# Reading an acidic edge and a greasy turn: antibody swaps on KhpA

The target is KhpA, a bacterial RNA-binding protein, and the site poses two chemical problems at once. One side is a strand edge rich in acid, with Glu24, Glu29, Glu71, Glu73 and Glu75 close together. The other is a helix and turn where Met41 and Ile45 offer grease, and Gly42 and Gly46 leave little relief to grip. A binder has to answer charge on one side and shape on the other.

Target sequence: MKEFLEYVARSLVDKPEAVHIDVEDDEGEVTLTLMVDEADMGRVIGRDGRIANAIRSLLRVMAARSGQHVELEIEPND

The starting binder is an antibody Fv. HC is its heavy chain and LC its light chain, and residues are numbered sequentially along each chain.

Starting design, HC then LC: VH: DVQLQESGPSLVKPSQTLSLTCSVTGDSTKKGIWSWIRKFPGNRLEYMGYVTYDGVTIYNPSLKSRISITRDTSKNQYYLDLNSVTTEDTATYYCANFYLDYWGQGTLVTVSA VL: DIVLTQSPATLSVTPGNSVSLSCRASQSVRKRLHWYQQKSHESPRLLIKYASELMSGIPSRFSGSGSGTDFTLSINSVETEDFGMYFCQQSRNGLFTFGGGTKLEIK

The two are predicted to dock like this:
Amino acid sequence: MKEFLEYVARSLVDKPEAVHIDVEDDEGEVTLTLMVDEADMGRVIGRDGRIANAIRSLLRVMAARSGQHVELEIEPND
Amino acid sequence: DVQLQESGPSLVKPSQTLSLTCSVTGDSTKKGIWSWIRKFPGNRLEYMGYVTYDGVTIYNPSLKSRISITRDTSKNQYYLDLNSVTTEDTATYYCANFYLDYWGQGTLVTVSA
Amino acid sequence: DIVLTQSPATLSVTPGNSVSLSCRASQSVRKRLHWYQQKSHESPRLLIKYASELMSGIPSRFSGSGSGTDFTLSINSVETEDFGMYFCQQSRNGLFTFGGGTKLEIK
Repeated sequence: MKEFLEYVARSLVDKPEAVHIDVEDDEGEVTLTLMVDEADMGRVIGRDGRIANAIRSLLRVMAARSGQHVELEIEPND
Repeated sequence: DVQLQESGPSLVKPSQTLSLTCSVTGDSTKKGIWSWIRKFPGNRLEYMGYVTYDGVTIYNPSLKSRISITRDTSKNQYYLDLNSVTTEDTATYYCANFYLDYWGQGTLVTVSA
Repeated sequence: DIVLTQSPATLSVTPGNSVSLSCRASQSVRKRLHWYQQKSHESPRLLIKYASELMSGIPSRFSGSGSGTDFTLSINSVETEDFGMYFCQQSRNGLFTFGGGTKLEIK
């Protein structure tokens, strides 16, 4: 899941080198925090959140195949 | 430091569009993400939405049919339009950054005939 | 649509005593829960981010704890400057919601 998210995010942004993903796994409750350059937030969210929601849907399918539950958080870098 | 200042009319008639401006000044956060929040009488806070530097918006679903947040990055100004207002839209309106740790001083907008 | 329920709605306290304010989330927000103070005629002031991280310039008598659905803001030895409104706010999935607030007032 992290590798997939990293690949997709780096493909969408202008500053792929600023992409960072924190992973928290609490007994199958996985949280992925995608951090991108502040100017790239719109690229990963998309109009009406369409890109972020598509990524969430794909991650949920991947997690379900492994018996996990995943949440995606998207934040700008400091 | 980042400074935010709301401006616009303090009185709007029902059915009109409430239009506010957030002016952002200060250091290098010019490519920031800016939010609108309002506080109703009775101290209830409502997050309204945000706009990214390149114009992507996320809105509170309860407002989605009436709200528009836009920007003019050359002026570092960010705009709230709320259509078809009623007296229930009377509130103090704030702009803030994405993380809500920098807030403007707020502007009271009253919706009244 | 994560609902945050703050209790009590009003808390009367004599300066010098300690208090705890509660915020309960309808779903887990993990540590993505933040606390604000708002005094009359002022903008909200961020006190604590991510449940327990005290912001720079906030007195050490403030502290936060909790994770998941149950969160507490504690104020040790309340001072007269602390009276006002306190709000919790969650930041899960970028669609922020606020609690209804707790009014801290002098007894």

LC arginines 30, 32 and 92 face the acidic strands, while HC residues cover the helix, the turn and Pro76 near the target's end. Structures and binding outcomes alike are computed here, and no experiment has tested them. Each trial starts from the working design, the best one so far.

## Trial 1: HC Lys31Arg / HC Asp54Ala / LC Asn93Arg

Does HC Lys31Arg / HC Asp54Ala / LC Asn93Arg undermine what the starting design already does well?

Prediction: yes, severely; binding is expected to be far weaker, and the starting design stays the working design. Before the swaps, HC Lys31 lies against target Ala39, HC Asp54 only grazes Gly42 and Arg43, and the backbone of LC Asn93 hydrogen-bonds to Glu73. Afterward the model finds no reliable placement, so new contacts cannot be read. Extra positive charge near Glu71 and Glu73 might look helpful, but the trio fails together and no single swap can be blamed.

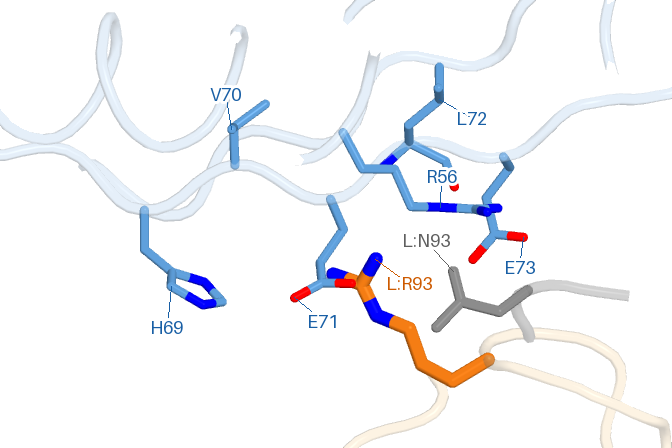
LC Asn93Arg laid onto the earlier design's pose, near target Glu71 and Glu73, with the old side chain gray, the new one orange and target residues blue. Here and below, any dashes link polar atoms that lie close in one sampled model; the description keeps to bonds found in a majority of the models.

## Trial 2: HC Tyr99Leu

What is the expected binding outcome of HC Tyr99Leu?

Prediction: probably unchanged binding, so the swap is not carried forward. Tyr99 rests on target Pro76 and its side chain hydrogen-bonds to that residue's backbone. Leu99 cannot make that bond and holds no lasting contact. Elsewhere, HC Ile58 now touches Asp48 and LC Tyr50 hydrogen-bonds to Glu75, which may offset the loss.

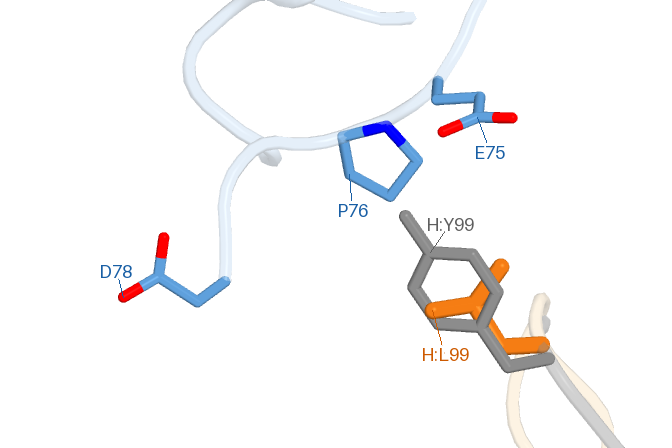
HC Tyr99Leu beside target Glu75, Pro76 and Asp78.

## Trial 3: LC Arg32Asp

Does LC Arg32Asp damage binding to the target?

Prediction: it does, and heavily; the working design stands. Arg32 forms a salt bridge with target Glu75, lies along Glu73 and hydrogen-bonds to Thr33. With Asp32 the modelled complex loses any dependable arrangement. The likely reason is charge: an acid now faces acids, so attraction gives way to repulsion.

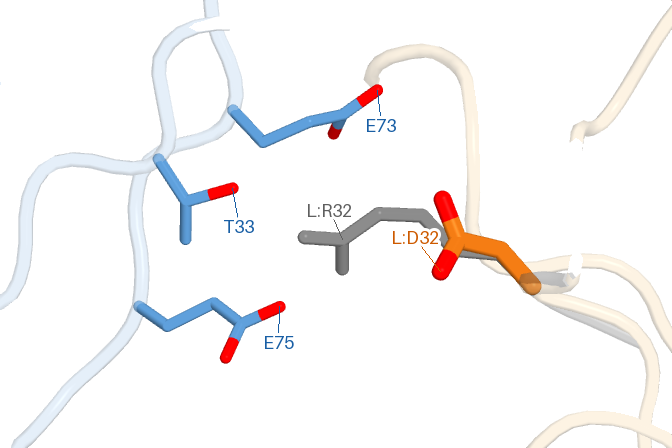
LC Arg32Asp laid onto the earlier design's pose, near target Thr33, Glu73 and Glu75.

## Trial 4: HC Val56Met

Should HC Val56Met go into the affinity-maturation round?

Prediction: optional; binding seems unaffected, and the working design keeps Val56. Valine touches target Gly42, Ile45 and Gly46. The longer methionine keeps both glycines but trades Ile45 for Arg47. Both side chains are nonpolar, so one modest set of contacts probably replaces another.

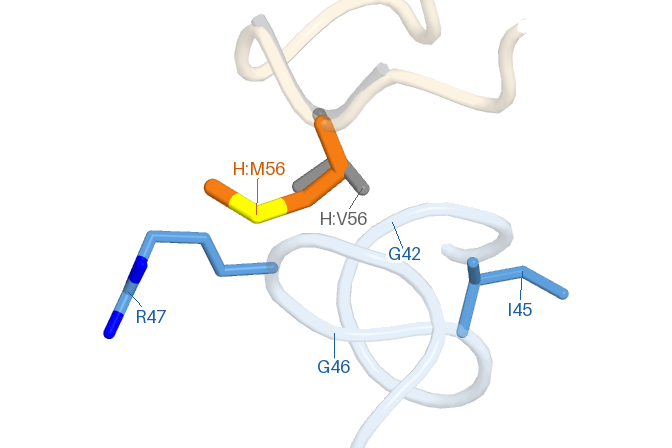
HC Val56Met at the target turn, with Gly42, Ile45, Gly46 and Arg47.

## Trial 5: HC Phe98Leu

How does the HC Phe98Leu variant bind the target compared with the working design?

Prediction: more weakly, so Phe98 stays. Phenylalanine spans target Met41 and Pro76, whereas leucine reaches only Pro76. Leucine is still greasy but smaller and not aromatic, and the lost cover over Met41 is the likely cost.

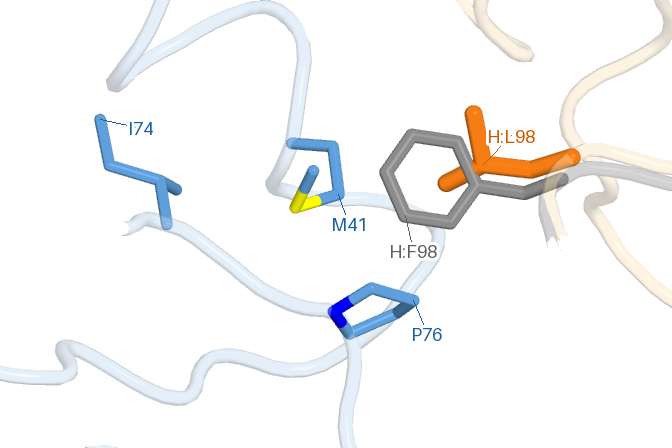
HC Phe98Leu near target Met41, Ile74 and Pro76.

## Trial 6: LC Arg30His

Does LC Arg30His undermine what the working design does well?

Prediction: no, it keeps pace, though it brings no gain and is left behind. Arg30 has a salt bridge with target Glu24 and a hydrogen bond to Thr31; His30 merely brushes Thr31. A new hydrogen bond from LC Tyr50 to Glu75 may compensate. At this stage, the contacts of Arg30 seem dispensable.

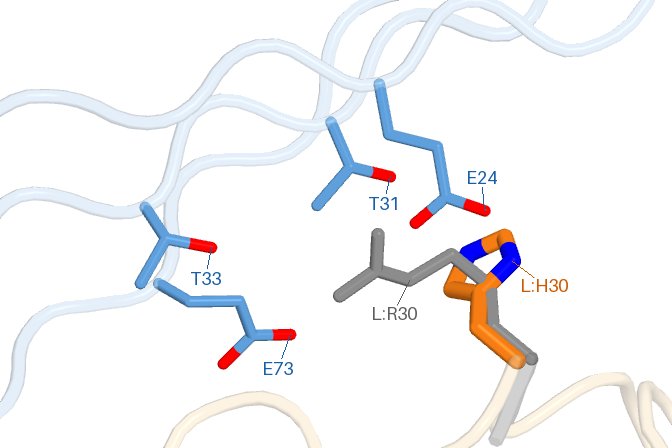
LC Arg30His near target Glu24, Thr31, Thr33 and Glu73.

## Trial 7: HC Ile33Val

What is the expected binding outcome of HC Ile33Val?

Prediction: probably improved binding, and Val33 enters the working design. Ile33 touches target Glu38 and Met41; the slightly smaller valine keeps only Met41. Around it, HC Lys30 gains a salt bridge with Glu38, HC Phe98 touches Glu75, and HC Tyr99 hydrogen-bonds to Glu75. The smaller side chain may let its neighbors settle closer to these acids.

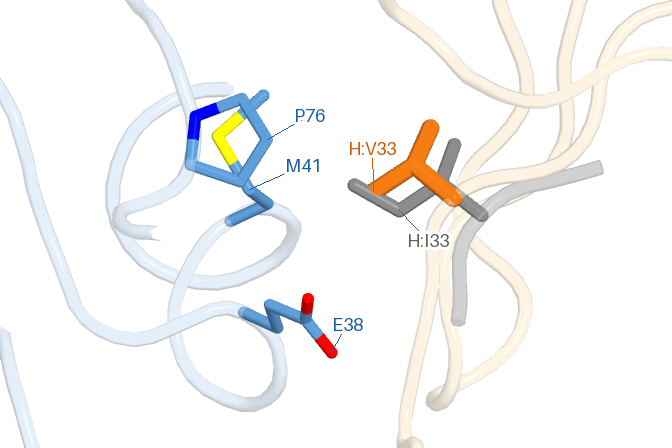
HC Ile33Val near target Glu38, Met41 and Pro76.

## Trial 8: HC Thr29Asn

Does HC Thr29Asn damage binding to the target?

Prediction: it doesn't; binding improves, and Asn29 joins the working design. Yet neither Thr29 nor Asn29 has a lasting target contact, and the salt bridge between HC Lys30 and target Glu38 disappears. The contacts do not explain this gain, so it teaches little about the surface itself.

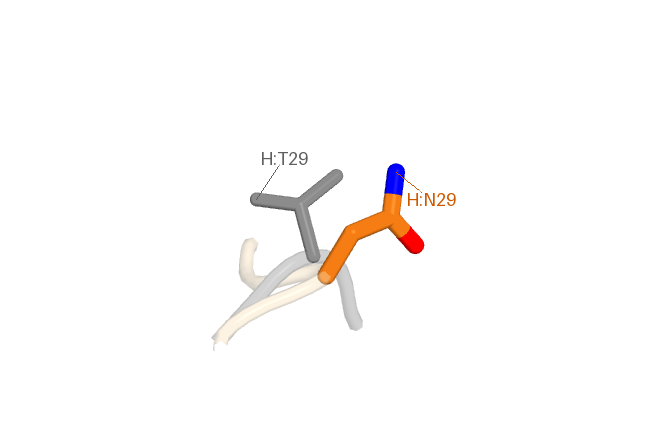
HC Thr29Asn, with no target residue close enough to be drawn.

## Trial 9: HC Asp54Glu / HC Tyr99His / LC Tyr50Trp

Should HC Asp54Glu / HC Tyr99His / LC Tyr50Trp go into the affinity-maturation round?

Prediction: optional; binding seems unaffected, and the working design is kept. Glu54 gains a salt bridge with target Arg43 and contact with Gly42, but also sits near Asp14, a like charge. His99 keeps Pro76 but loses the hydrogen bond to Glu75. Trp50 also loses the hydrogen bond that LC Tyr50 makes to Glu75. Gains and losses may cancel, though the trio cannot show how much each swap contributes.

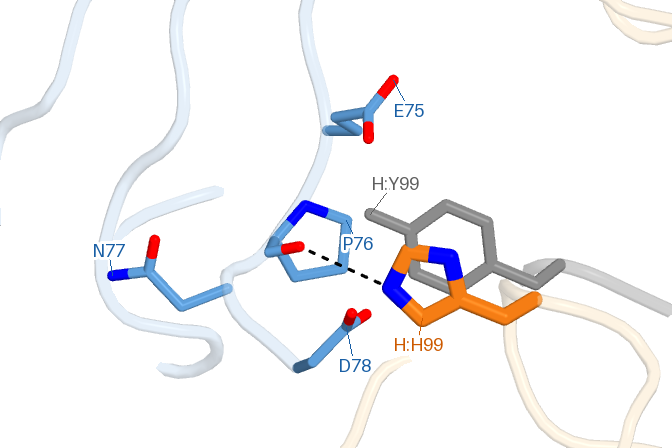
HC Tyr99His near target Glu75, Pro76, Asn77 and Asp78.

## Trial 10: HC Asp54Asn / HC Tyr99Arg / LC Asn93Gln

How does the HC Asp54Asn / HC Tyr99Arg / LC Asn93Gln variant bind compared with the working design?

Prediction: more tightly, so all three swaps are carried forward. Arg99 forms salt bridges with target Glu75 and Asp78 and keeps a side-chain hydrogen bond to the Pro76 backbone. Asn54 rests on Gly42. Gln93 keeps the backbone hydrogen bond to Glu73 but loses the one Asn93 makes to Glu71. HC Val33 gains a backbone hydrogen bond to Glu38, while HC Phe98 lets go of Glu75. Arginine's charge suits this acidic corner and plausibly helps, but the gain belongs to the trio.

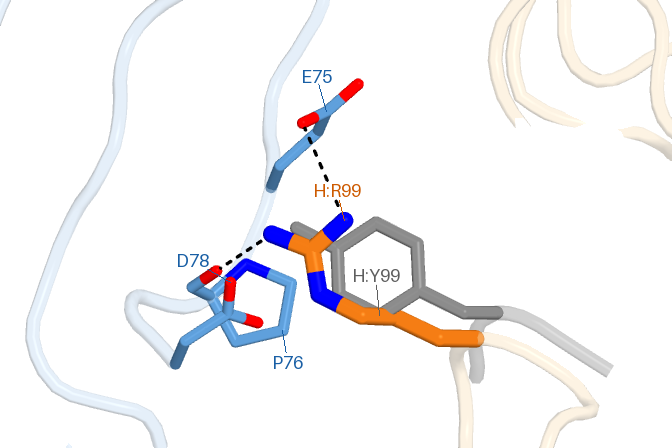
HC Tyr99Arg near target Glu75, Pro76 and Asp78.

## Trial 11: HC Gly32Asn / HC Arg99Lys / LC Arg32Ser

Does HC Gly32Asn / HC Arg99Lys / LC Arg32Ser undermine what the working design does well?

Prediction: yes, severely, and none of it is kept. HC Gly32 sits lightly by target Glu38, HC Arg99 pairs with Glu75 and Asp78, and LC Arg32 holds Thr33, Glu73 and Glu75. The variant has no trustworthy modelled pose. Ser32 gives up a positive charge facing acids, a plausible part of the damage, but the three swaps cannot be separated.

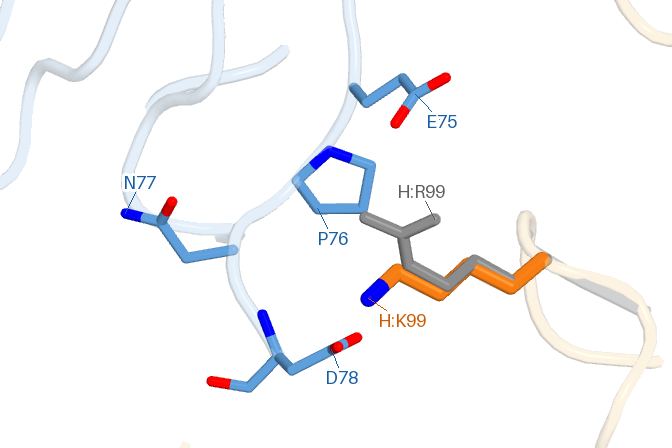
HC Arg99Lys laid onto the earlier design's pose, near target Glu75, Pro76, Asn77 and Asp78.

## Trial 12: HC Tyr50Arg

What is the expected binding outcome of HC Tyr50Arg?

Prediction: probably much diminished binding, so Tyr50 remains. Tyrosine lies against target Ile45, and Arg50 keeps no lasting contact. A charged side chain is a poor match for greasy isoleucine, which likely explains the loss.

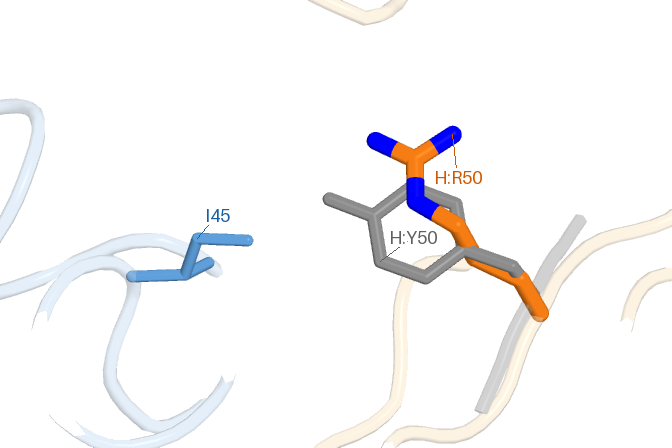
HC Tyr50Arg near target Ile45.

## Trial 13: LC Arg92Lys

Does LC Arg92Lys damage binding to the target?

Prediction: it does; binding suffers, and Arg92 stays. Lysine preserves both the positive charge and the salt bridge with target Glu71. What vanishes is next door: LC Arg30 loses its salt bridge and packing with Glu29. That may account for the drop, and it shows that keeping the charge alone is not enough here.

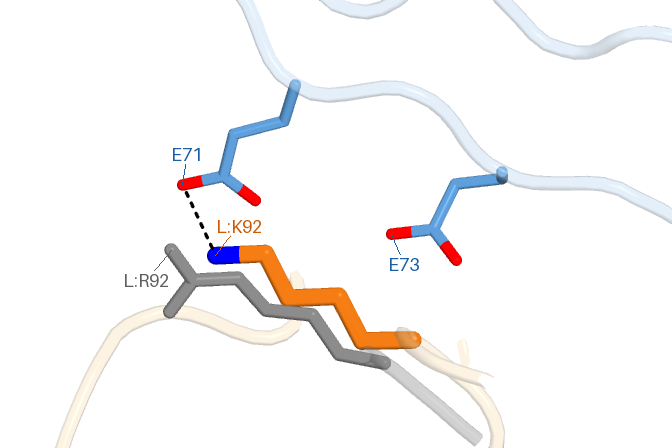
LC Arg92Lys near target Glu71 and Glu73.

## Trial 14: HC Ile58Met / LC Arg32Lys / LC Arg92Leu

Should HC Ile58Met / LC Arg32Lys / LC Arg92Leu go into the affinity-maturation round?

Prediction: no; the trio seems to weaken binding, and the working design is unchanged. Met58 only skims target Ile45, where Ile58 covers Ile45 and Asp48. Lys32 pairs with Glu73 and Glu75 but drops the hydrogen bond to Thr33. Leu92 swaps the Glu71 salt bridge for contact with Glu73. LC Arg30 shifts from Glu29 toward Glu24, Thr31 and Glu73, and HC Tyr53 leaves Ala39. Losing a charge beside Glu71 may hurt, but the blame remains shared.

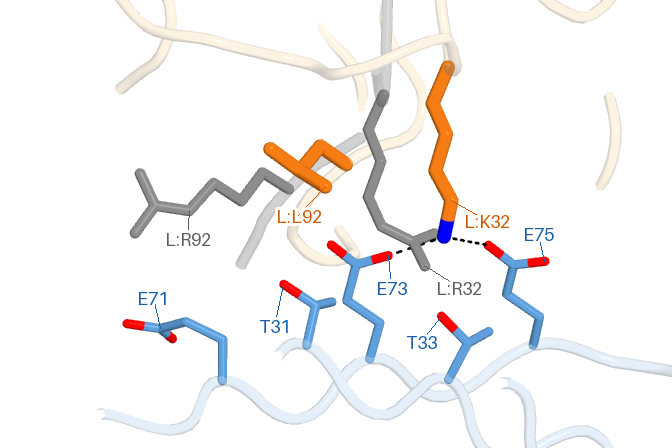
LC Arg32Lys and LC Arg92Leu near target Thr31, Thr33, Glu71, Glu73 and Glu75.

## Trial 15: HC Thr52Gln

How does the HC Thr52Gln variant bind the target compared with the working design?

Prediction: far more weakly, so Thr52 stays. Threonine sits against target Met41 and Gly42. With Gln52 the model cannot settle on a believable complex. Glutamine is also polar but larger, so crowding at this close contact is the likely problem.

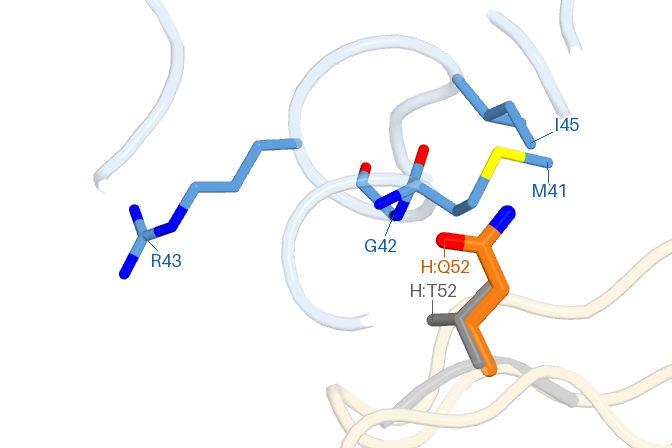
HC Thr52Gln laid onto the earlier design's pose, near target Met41, Gly42, Arg43 and Ile45.

## What this target wants from a binder

The best design overall is the one from Trial 10, predicted to bind far better than the start. It carries HC Thr29Asn, Ile33Val, Asp54Asn and Tyr99Arg, with LC Asn93Gln.

Final design, HC then LC: VH: DVQLQESGPSLVKPSQTLSLTCSVTGDSNKKGVWSWIRKFPGNRLEYMGYVTYNGVTIYNPSLKSRISITRDTSKNQYYLDLNSVTTEDTATYYCANFRLDYWGQGTLVTVSA VL: DIVLTQSPATLSVTPGNSVSLSCRASQSVRKRLHWYQQKSHESPRLLIKYASELMSGIPSRFSGSGSGTDFTLSINSVETEDFGMYFCQQSRQGLFTFGGGTKLEIK

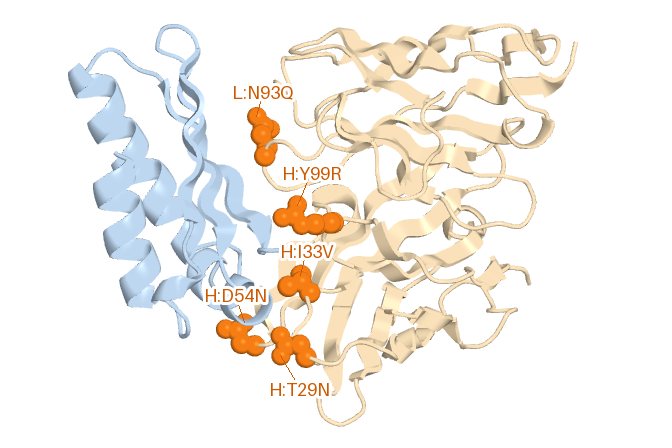
The whole final complex, with the target pale blue, the binder pale orange and the side chains that differ from the start as orange spheres.

On the acidic edge, the predictions favor arginine at LC 32 and 92. Acid at LC 32 is strongly disfavored, and even lysine at LC 92 costs predicted binding. LC Arg30 meets Glu29 and Thr31 in the final model, yet histidine there was tolerated in the starting background. HC 99 tolerates leucine, and arginine arrives there with a gain, but only alongside two other swaps.

On the greasy side, the predictions favor an aromatic ring at HC 98 over Met41 and Pro76, tyrosine at HC 50 against Ile45, and small threonine at HC 52 beside Met41 and Gly42. Valine suits HC 33 better than isoleucine, while HC 56 accepts valine or methionine. Keeping isoleucine at HC 58 looks sensible, though methionine was tried only in company.

What to avoid, then, is negative charge facing the glutamates, positive charge against Ile45, and added bulk at HC 52. The helpful swap at HC 29 is a reminder that some predicted gains come without a visible contact to explain them.